The target is a bacterial DUF427 domain-containing protein. Its binding site combines aromatic side chains on strands, several loops and a pair of charged helix residues.

Target sequence: MRASVKGSVVADSNDVIACAGYQYFPTRDVRTEWLEKTARTPDDLKCPHGVQFYDVIIDGDRYARAAWQYEAPLPAMQATAERFGFWRDVEVKP

The binder is a 120-residue nanobody, with this starting sequence: ELQLVESGGGLVQAGGSLTVSCAASGDTISNYLVGWSRQAPGKERELVAEINAEGGASYADTVKGRFTISRDNAKNTLYLQMNSLKPEDTAMYYCAAIRGPSSFRVAGHWGQGTQVTVSG

Predicted starting complex, target first:
Amino acid sequence: MRASVKGSVVADSNDVIACAGYQYFPTRDVRTEWLEKTARTPDDLKCPHGVQFYDVIIDGDRYARAAWQYEAPLPAMQATAERFGFWRDVEVKP
Amino acid sequence: ELQLVESGGGLVQAGGSLTVSCAASGDTISNYLVGWSRQAPGKERELVAEINAEGGASYADTVKGRFTISRDNAKNTLYLQMNSLKPEDTAMYYCAAIRGPSSFRVAGHWGQGTQVTVSG
Repeated sequence: MRASVKGSVVADSNDVIACAGYQYFPTRDVRTEWLEKTARTPDDLKCPHGVQFYDVIIDGDRYARAAWQYEAPLPAMQATAERFGFWRDVEVKP
Repeated sequence: ELQLVESGGGLVQAGGSLTVSCAASGDTISNYLVGWSRQAPGKERELVAEINAEGGASYADTVKGRFTISRDNAKNTLYLQMNSLKPEDTAMYYCAAIRGPSSFRVAGHWGQGTQVTVSG
């Protein structure tokens, strides 16, 4: 499973977990040097799972809020703990 | 577009039981984190229970041990079995389905709600 932006691979793993319509990549398989935490918005703070969004930054190009991690997942999302989800500008394909 | 319709609410005596249902149409709930929230008059909407596609469930502390969430993907329906009901469980009950990183309160598909009233 690969997560990429315009051919640049931000994550590549054979140990992803599918949950609630998204693929969750283990941190060890993610290029975390390309991820920058964003400030939590009022809406982010309402998430019961403690969502933290990240910008994906590749060669100076910023893809806003294109990755996330649940920092305090409740049991229904526990399998996603310490993993990154990707969406928007980030394409996820086998 | 996913549409959600709650049903099964009503008046029940304290200590009683009730099942509320959420019928989905227009899309399948199999790819969603689905759940129930409730809102009493003058209070904020509160997450009650949620269940993932594999059957893993979470409950608010206020309902743990009394309520059971379930899903029937073949019927595209979500259920909440409520036992040992208390007057403080009185609220409008909403089902929700979320895809993506947002909370039930700020994103996803919401139904119109079904009223549960617990007397006594």

On the target, the strands contribute Y22, V51, F53, W68 and Y70, and the helical residues are D43 and K46. The loops supply A20, G21, C47 to H49, L74 to M77 and W87. Numbering runs sequentially along each chain and follows no antibody scheme. All structures and binding effects described here are computed, and none is measured. Each variant is made from the running best and compared with it.

Problem: What does I98V, in the binder's CDR3, do to the starting design?

Solution: Predicted affinity falls. I98 has no steady contact with the target, yet the valine variant cannot be placed reliably. Isoleucine's extra methyl group may help support CDR3 from within.

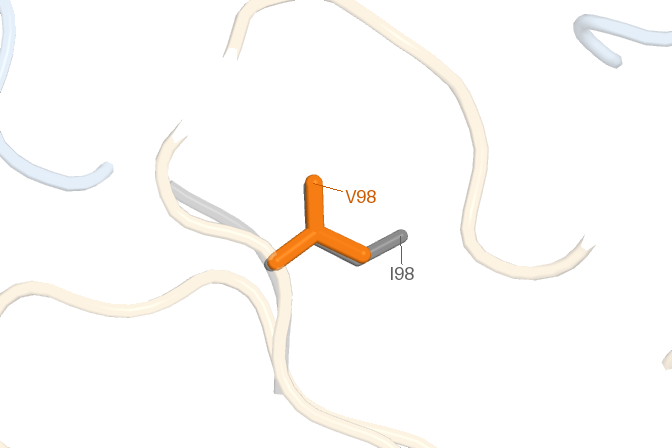
I98V, with the old side chain gray and the new one orange; target residues, blue in close-ups, are too distant to appear here. These views use one predicted model apiece and draw its polar contacts as dashes; the text counts only contacts that most of the models share.

Problem: How does the binder fare with L33W in CDR1 and R105E in CDR3?

Solution: The pair is expected to hurt. Beforehand, L33 rests against target M77, and R105 lies near the like charge of target K46. Afterward, the binding mode is uncertain. Tryptophan may be too bulky, but this variant does not separate the edits.

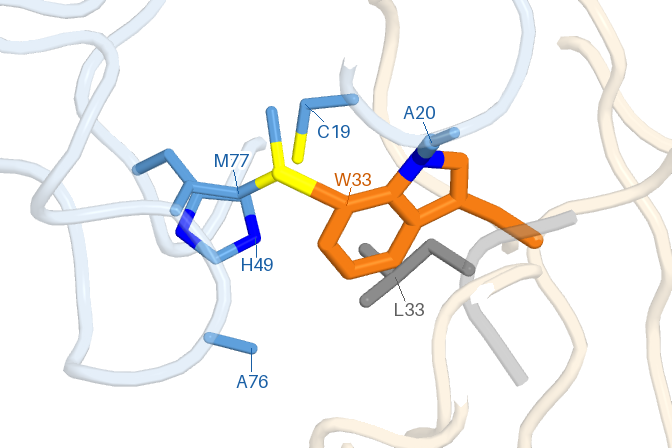
L33W among target C19, A20, H49, A76 and M77.

Problem: What happens with E50N in CDR2 and V106G in CDR3?

Solution: Predicted affinity drops. E50 hydrogen-bonds to target H49 and lies against A76, while V106 meets target D43. No dependable complex emerges with the shorter residues, and either edit could cost a useful contact.

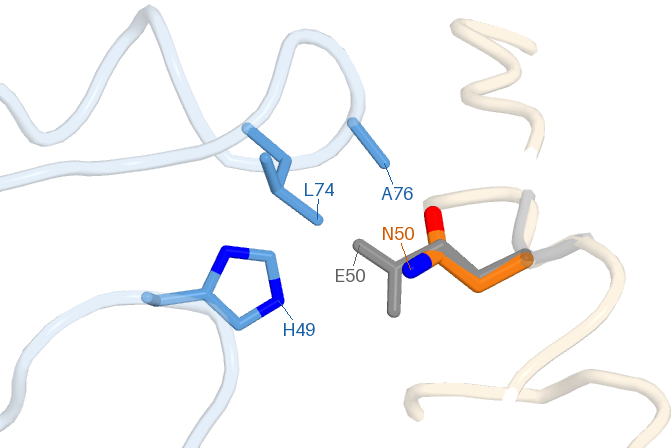
E50N, laid onto the earlier design's pose, with target H49, L74 and A76.

Problem: What about E50T alone?

Solution: This too is expected to hurt, so the starting design remains the running best. The variant's placement is unresolved. Threonine is short and neutral, which suggests that the bond to target H49 depends on glutamate's reach, its charge or both.

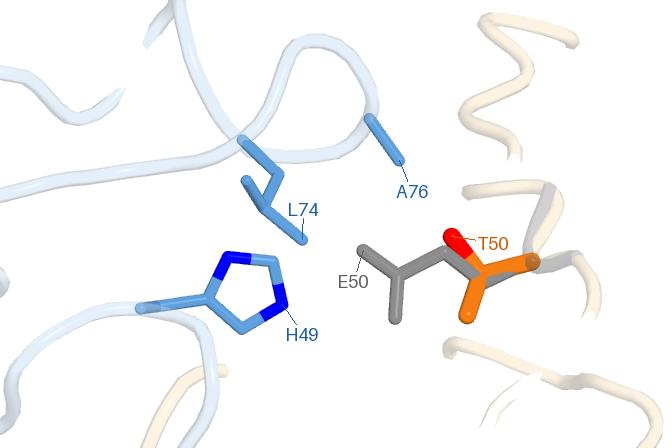
E50T, overlaid on the earlier design's pose, near target H49, L74 and A76.

Problem: What comes of combining G56D and S58N in CDR2?

Solution: Predicted affinity rises sharply, and this becomes the running best. Like serine, N58 lies against target P75 and hydrogen-bonds to the A76 backbone, but it also reaches L74. Binder N52 gains packing against A76 as well. D56 only grazes target P75 and A76, much as glycine grazes A76. The contacts point toward a closer fit by the longer asparagine, though neither edit is tested alone.

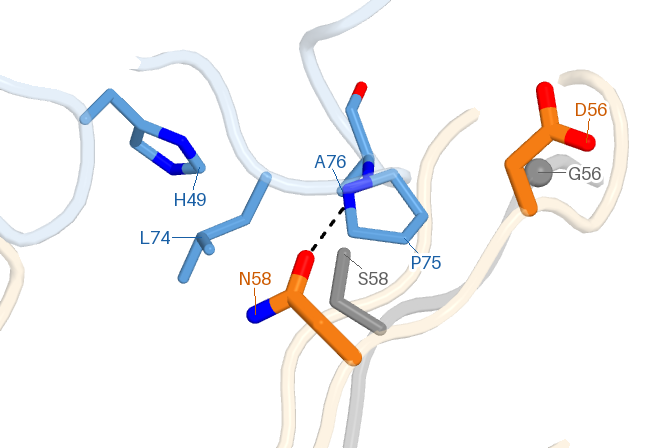
S58N and G56D with target H49, L74, P75 and A76.

Problem: With D56 and N58 carried forward, what does Y32N in CDR1 do?

Solution: It lowers predicted affinity. Y32 only brushes target A20, and asparagine keeps no lasting contact. The backbones of binder R99 and P101 gain hydrogen bonds to target Y22 and Y70, respectively, so the contacts do not explain the decline.

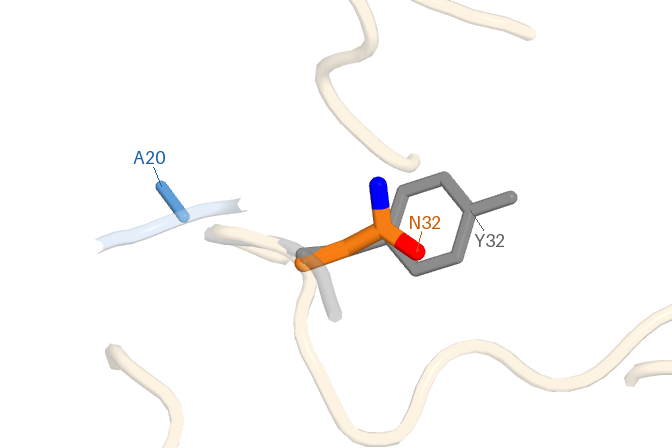
Y32N beside target A20.

Problem: How does N52D in CDR2 compare?

Solution: Predicted affinity falls steeply. N52 fits against target A76 and hydrogen-bonds to its backbone, whereas the aspartate variant has no clear position on the target. Aspartate is similar in shape but charged, and it lacks the amide hydrogens that a backbone carbonyl would accept, a likely cause.

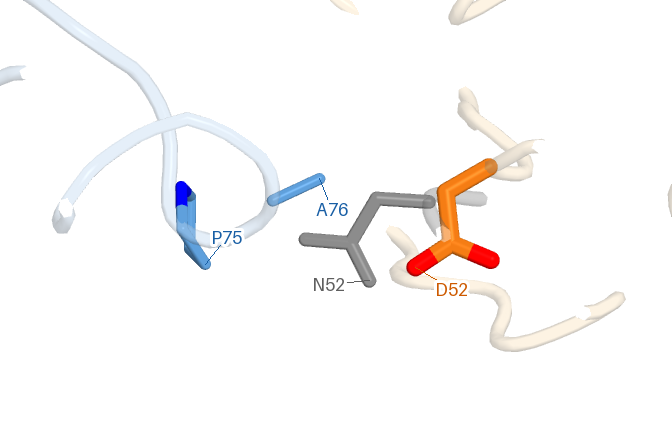
N52D next to target P75 and A76.

Problem: What is the effect of G100R in CDR3?

Solution: It is expected to hurt badly. G100 skims target A20, Y22, W68 and Y70, and with arginine the prediction cannot settle on a complex. There is probably too little room for a long, charged side chain by these rings.

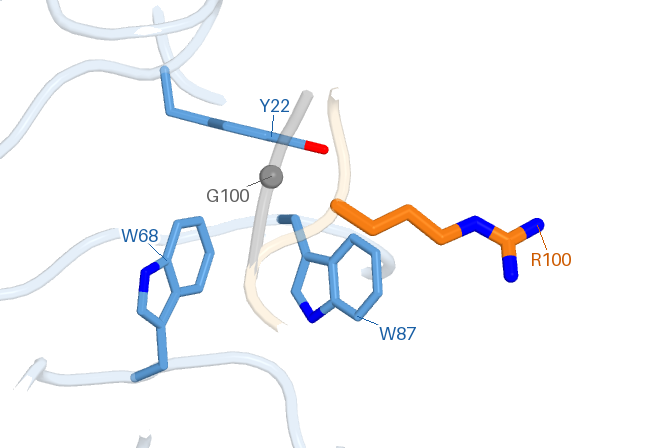
G100R with target Y22, W68 and W87.

Problem: What follows from N58D in CDR2?

Solution: A large loss of predicted affinity follows. N58 sits against target L74 and P75 and bonds to the A76 backbone, while no trustworthy arrangement is found for D58. As at binder position 52, this target loop appears to prefer a neutral hydrogen-bond donor to a carboxylate.

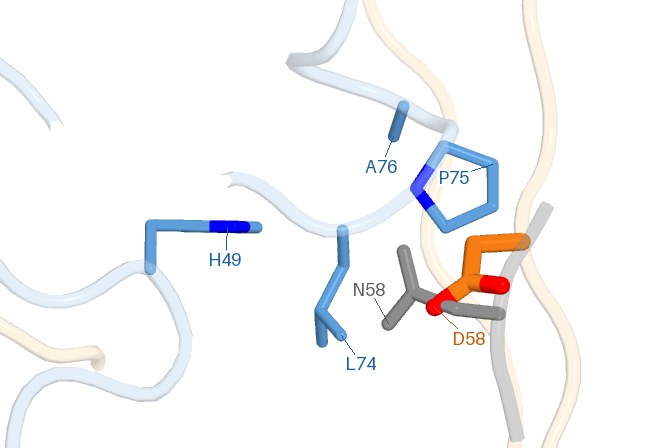
N58D alongside target H49, L74, P75 and A76.

Problem: Where does A57Y in CDR2 leave the design?

Solution: Predicted affinity goes down. Alanine lightly touches target P75, and the much larger tyrosine adds only a glancing contact with A76. These contacts offer no clear reason for the loss.

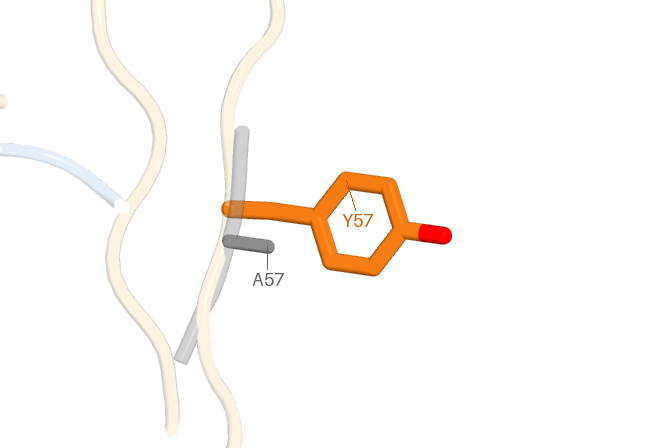
A57Y, with no target residue near enough to draw.

Problem: What do Y32H in CDR1 and S103R in CDR3 do together?

Solution: They are expected to hurt greatly. In the running best, Y32 is in faint contact with target A20, and S103 with target K46, C47 and P48. The variant's geometry is uncertain. Arginine might crowd that stretch or repel K46, but the histidine could also contribute.

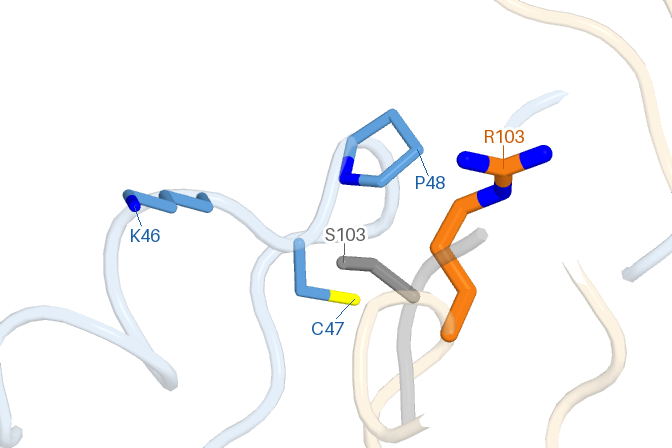
S103R near target K46, C47 and P48.

Problem: How does the design respond to V106I in CDR3?

Solution: Predicted affinity is essentially unchanged, and valine stays. Both side chains lean on target D43, so the extra methyl group seems to be tolerated without adding anything.

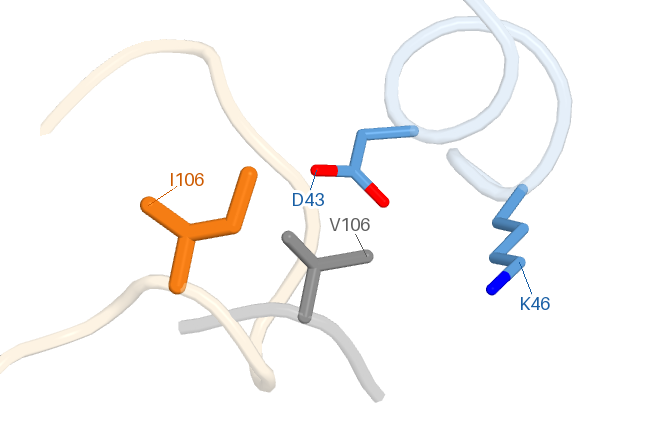
V106I with target D43 and K46.

Problem: What results from E50D and D56T, both in CDR2?

Solution: Predicted affinity plunges. E50 bonds to target H49 and D56 sits at the fringe of target P75 and A76, but their replacements cannot be located reliably. Aspartate keeps the charge with less reach, which fits a need for length at position 50, although D56T may share the blame.

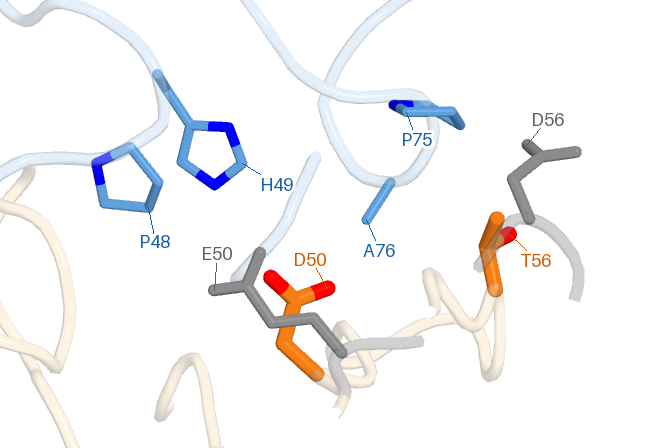
E50D and D56T with target P48, H49, P75 and A76.

Problem: What does R105E in CDR3 do on its own?

Solution: It is expected to help, and it joins the running best. R105 has no steady target contact at this stage, whereas E105 settles against target K46. Reversing the charge plausibly suits the lysine. This also casts suspicion on L33W in the earlier pair, though that variant has a different CDR2.

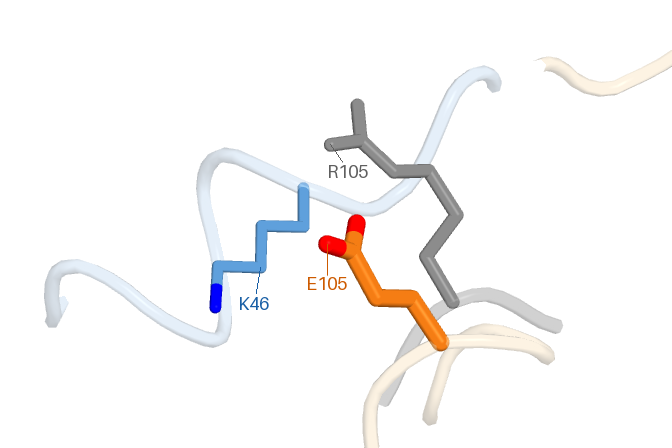
R105E beside target K46.

Problem: With E105 in place, what is the effect of P101I in CDR3?

Solution: It is expected to hurt severely. P101 tucks against the rings of target F53, W68 and W87, while the isoleucine variant finds no reliable fit. Both residues are nonpolar, so proline's compact ring, or the restraint it puts on the loop's backbone, is probably what matters.

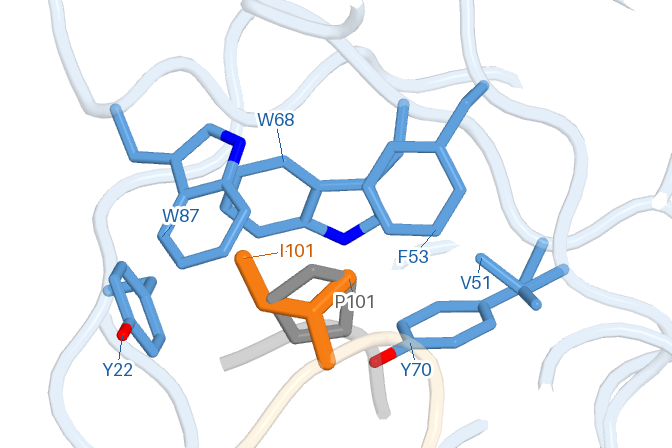
P101I with target Y22, V51, F53, W68, Y70 and W87.

Problem: How do L33M in CDR1 and D56W in CDR2 fare?

Solution: Predicted affinity falls a long way. M33 keeps leucine's contact with target M77 and adds A76, while W56 trades light contact with target P75 and A76 for packing against A79. Binder N31 gains packing with target G21, but binder E105 loses it with target K46. The added contacts apparently do not compensate for whatever is disturbed, and neither edit can be singled out.

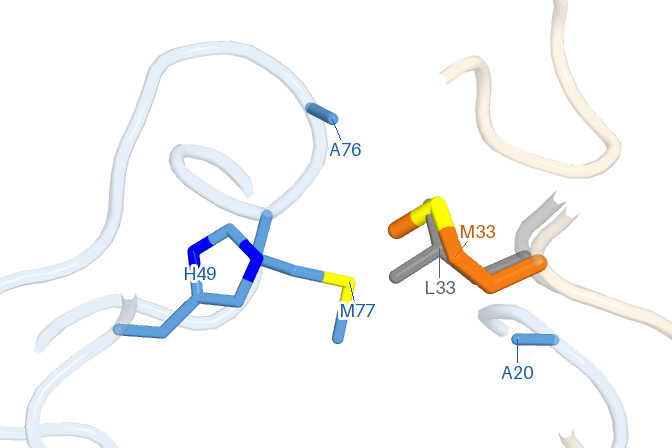
L33M among target A20, H49, A76 and M77.

Problem: What does S102L in CDR3 change?

Solution: Predicted affinity rises, and the edit is kept. Serine has no stable partner, while leucine nestles against target F53 and W87. Covering these aromatic rings with a nonpolar side chain probably explains the gain, which comes even though binder L33 loses its packing with target M77, and E105 with K46.

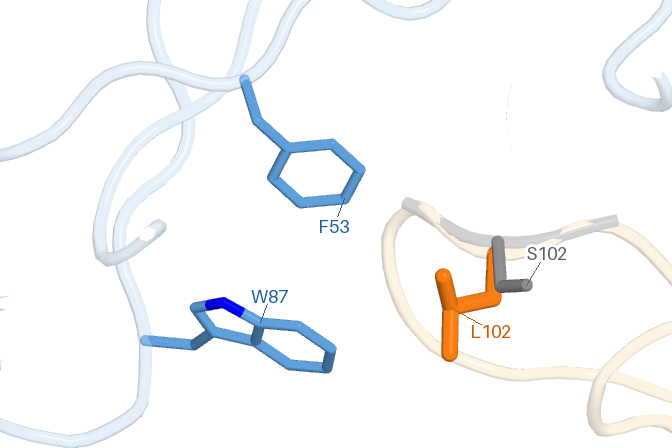
S102L beside target F53 and W87.

Problem: With L102 carried forward, what do P101I and S103Y, both in CDR3, do?

Solution: Predicted affinity drops sharply. I101 keeps proline's contacts with target F53, W68 and W87, adds Y22 and hydrogen-bonds through its backbone to Y70. Y103 rests on target P48, whereas serine meets C47. Binder L33 regains target M77, but L102 loses its packing with target W87, and V106 with target D43. The larger residues may shift CDR3 out of place. P101I is expected to hurt on its own, so the part played by S103Y is unclear.

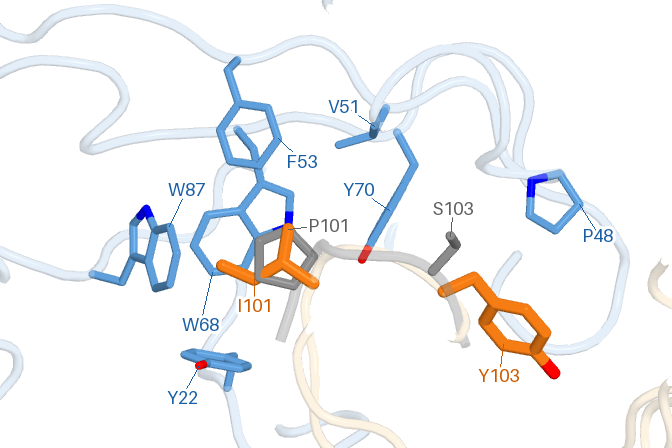
P101I and S103Y with target Y22, P48, V51, F53, W68, Y70 and W87.

The best design overall carries G56D, S58N, S102L and R105E. Its predicted affinity is far above that of the starting design, and its interface is modelled with confidence.

Final sequence: ELQLVESGGGLVQAGGSLTVSCAASGDTISNYLVGWSRQAPGKERELVAEINAEGDANYADTVKGRFTISRDNAKNTLYLQMNSLKPEDTAMYYCAAIRGPLSFEVAGHWGQGTQVTVSG

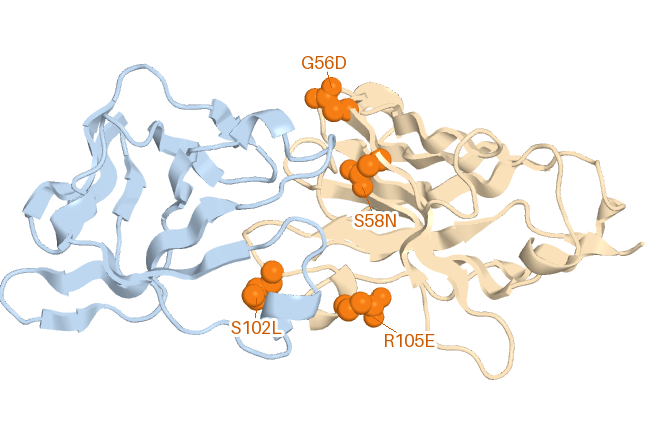
The whole final complex, with the target pale blue, the binder pale orange and the side chains that differ from the start as orange spheres.

Against this target, the predictions favor a polar CDR2 and a nonpolar CDR3 tip. In CDR2, that means a long glutamate at position 50 to reach target H49, and neutral asparagines at 52 and 58 to bond to the target's A76 backbone. D56 accompanies them, with its own share unknown. In CDR3, they favor a tiny glycine at 100, then proline at 101 against target F53, W68 and W87, and leucine at 102 against F53 and W87. Glutamate is preferred to arginine at 105, although its packing with target K46 does not persist in the final complex, and valine or isoleucine serves at 106 beside target D43. The backbones of binder N31 and G100 add hydrogen bonds to target G21 and A20, respectively.

The predictions argue against shortening binder positions 50 or 98, and against aspartate at 52 or 58, arginine at 100, isoleucine at 101, asparagine at 32 and tyrosine at 57. Bulky residues at 33, 56 and 103 also call for caution, though they appear only alongside other edits.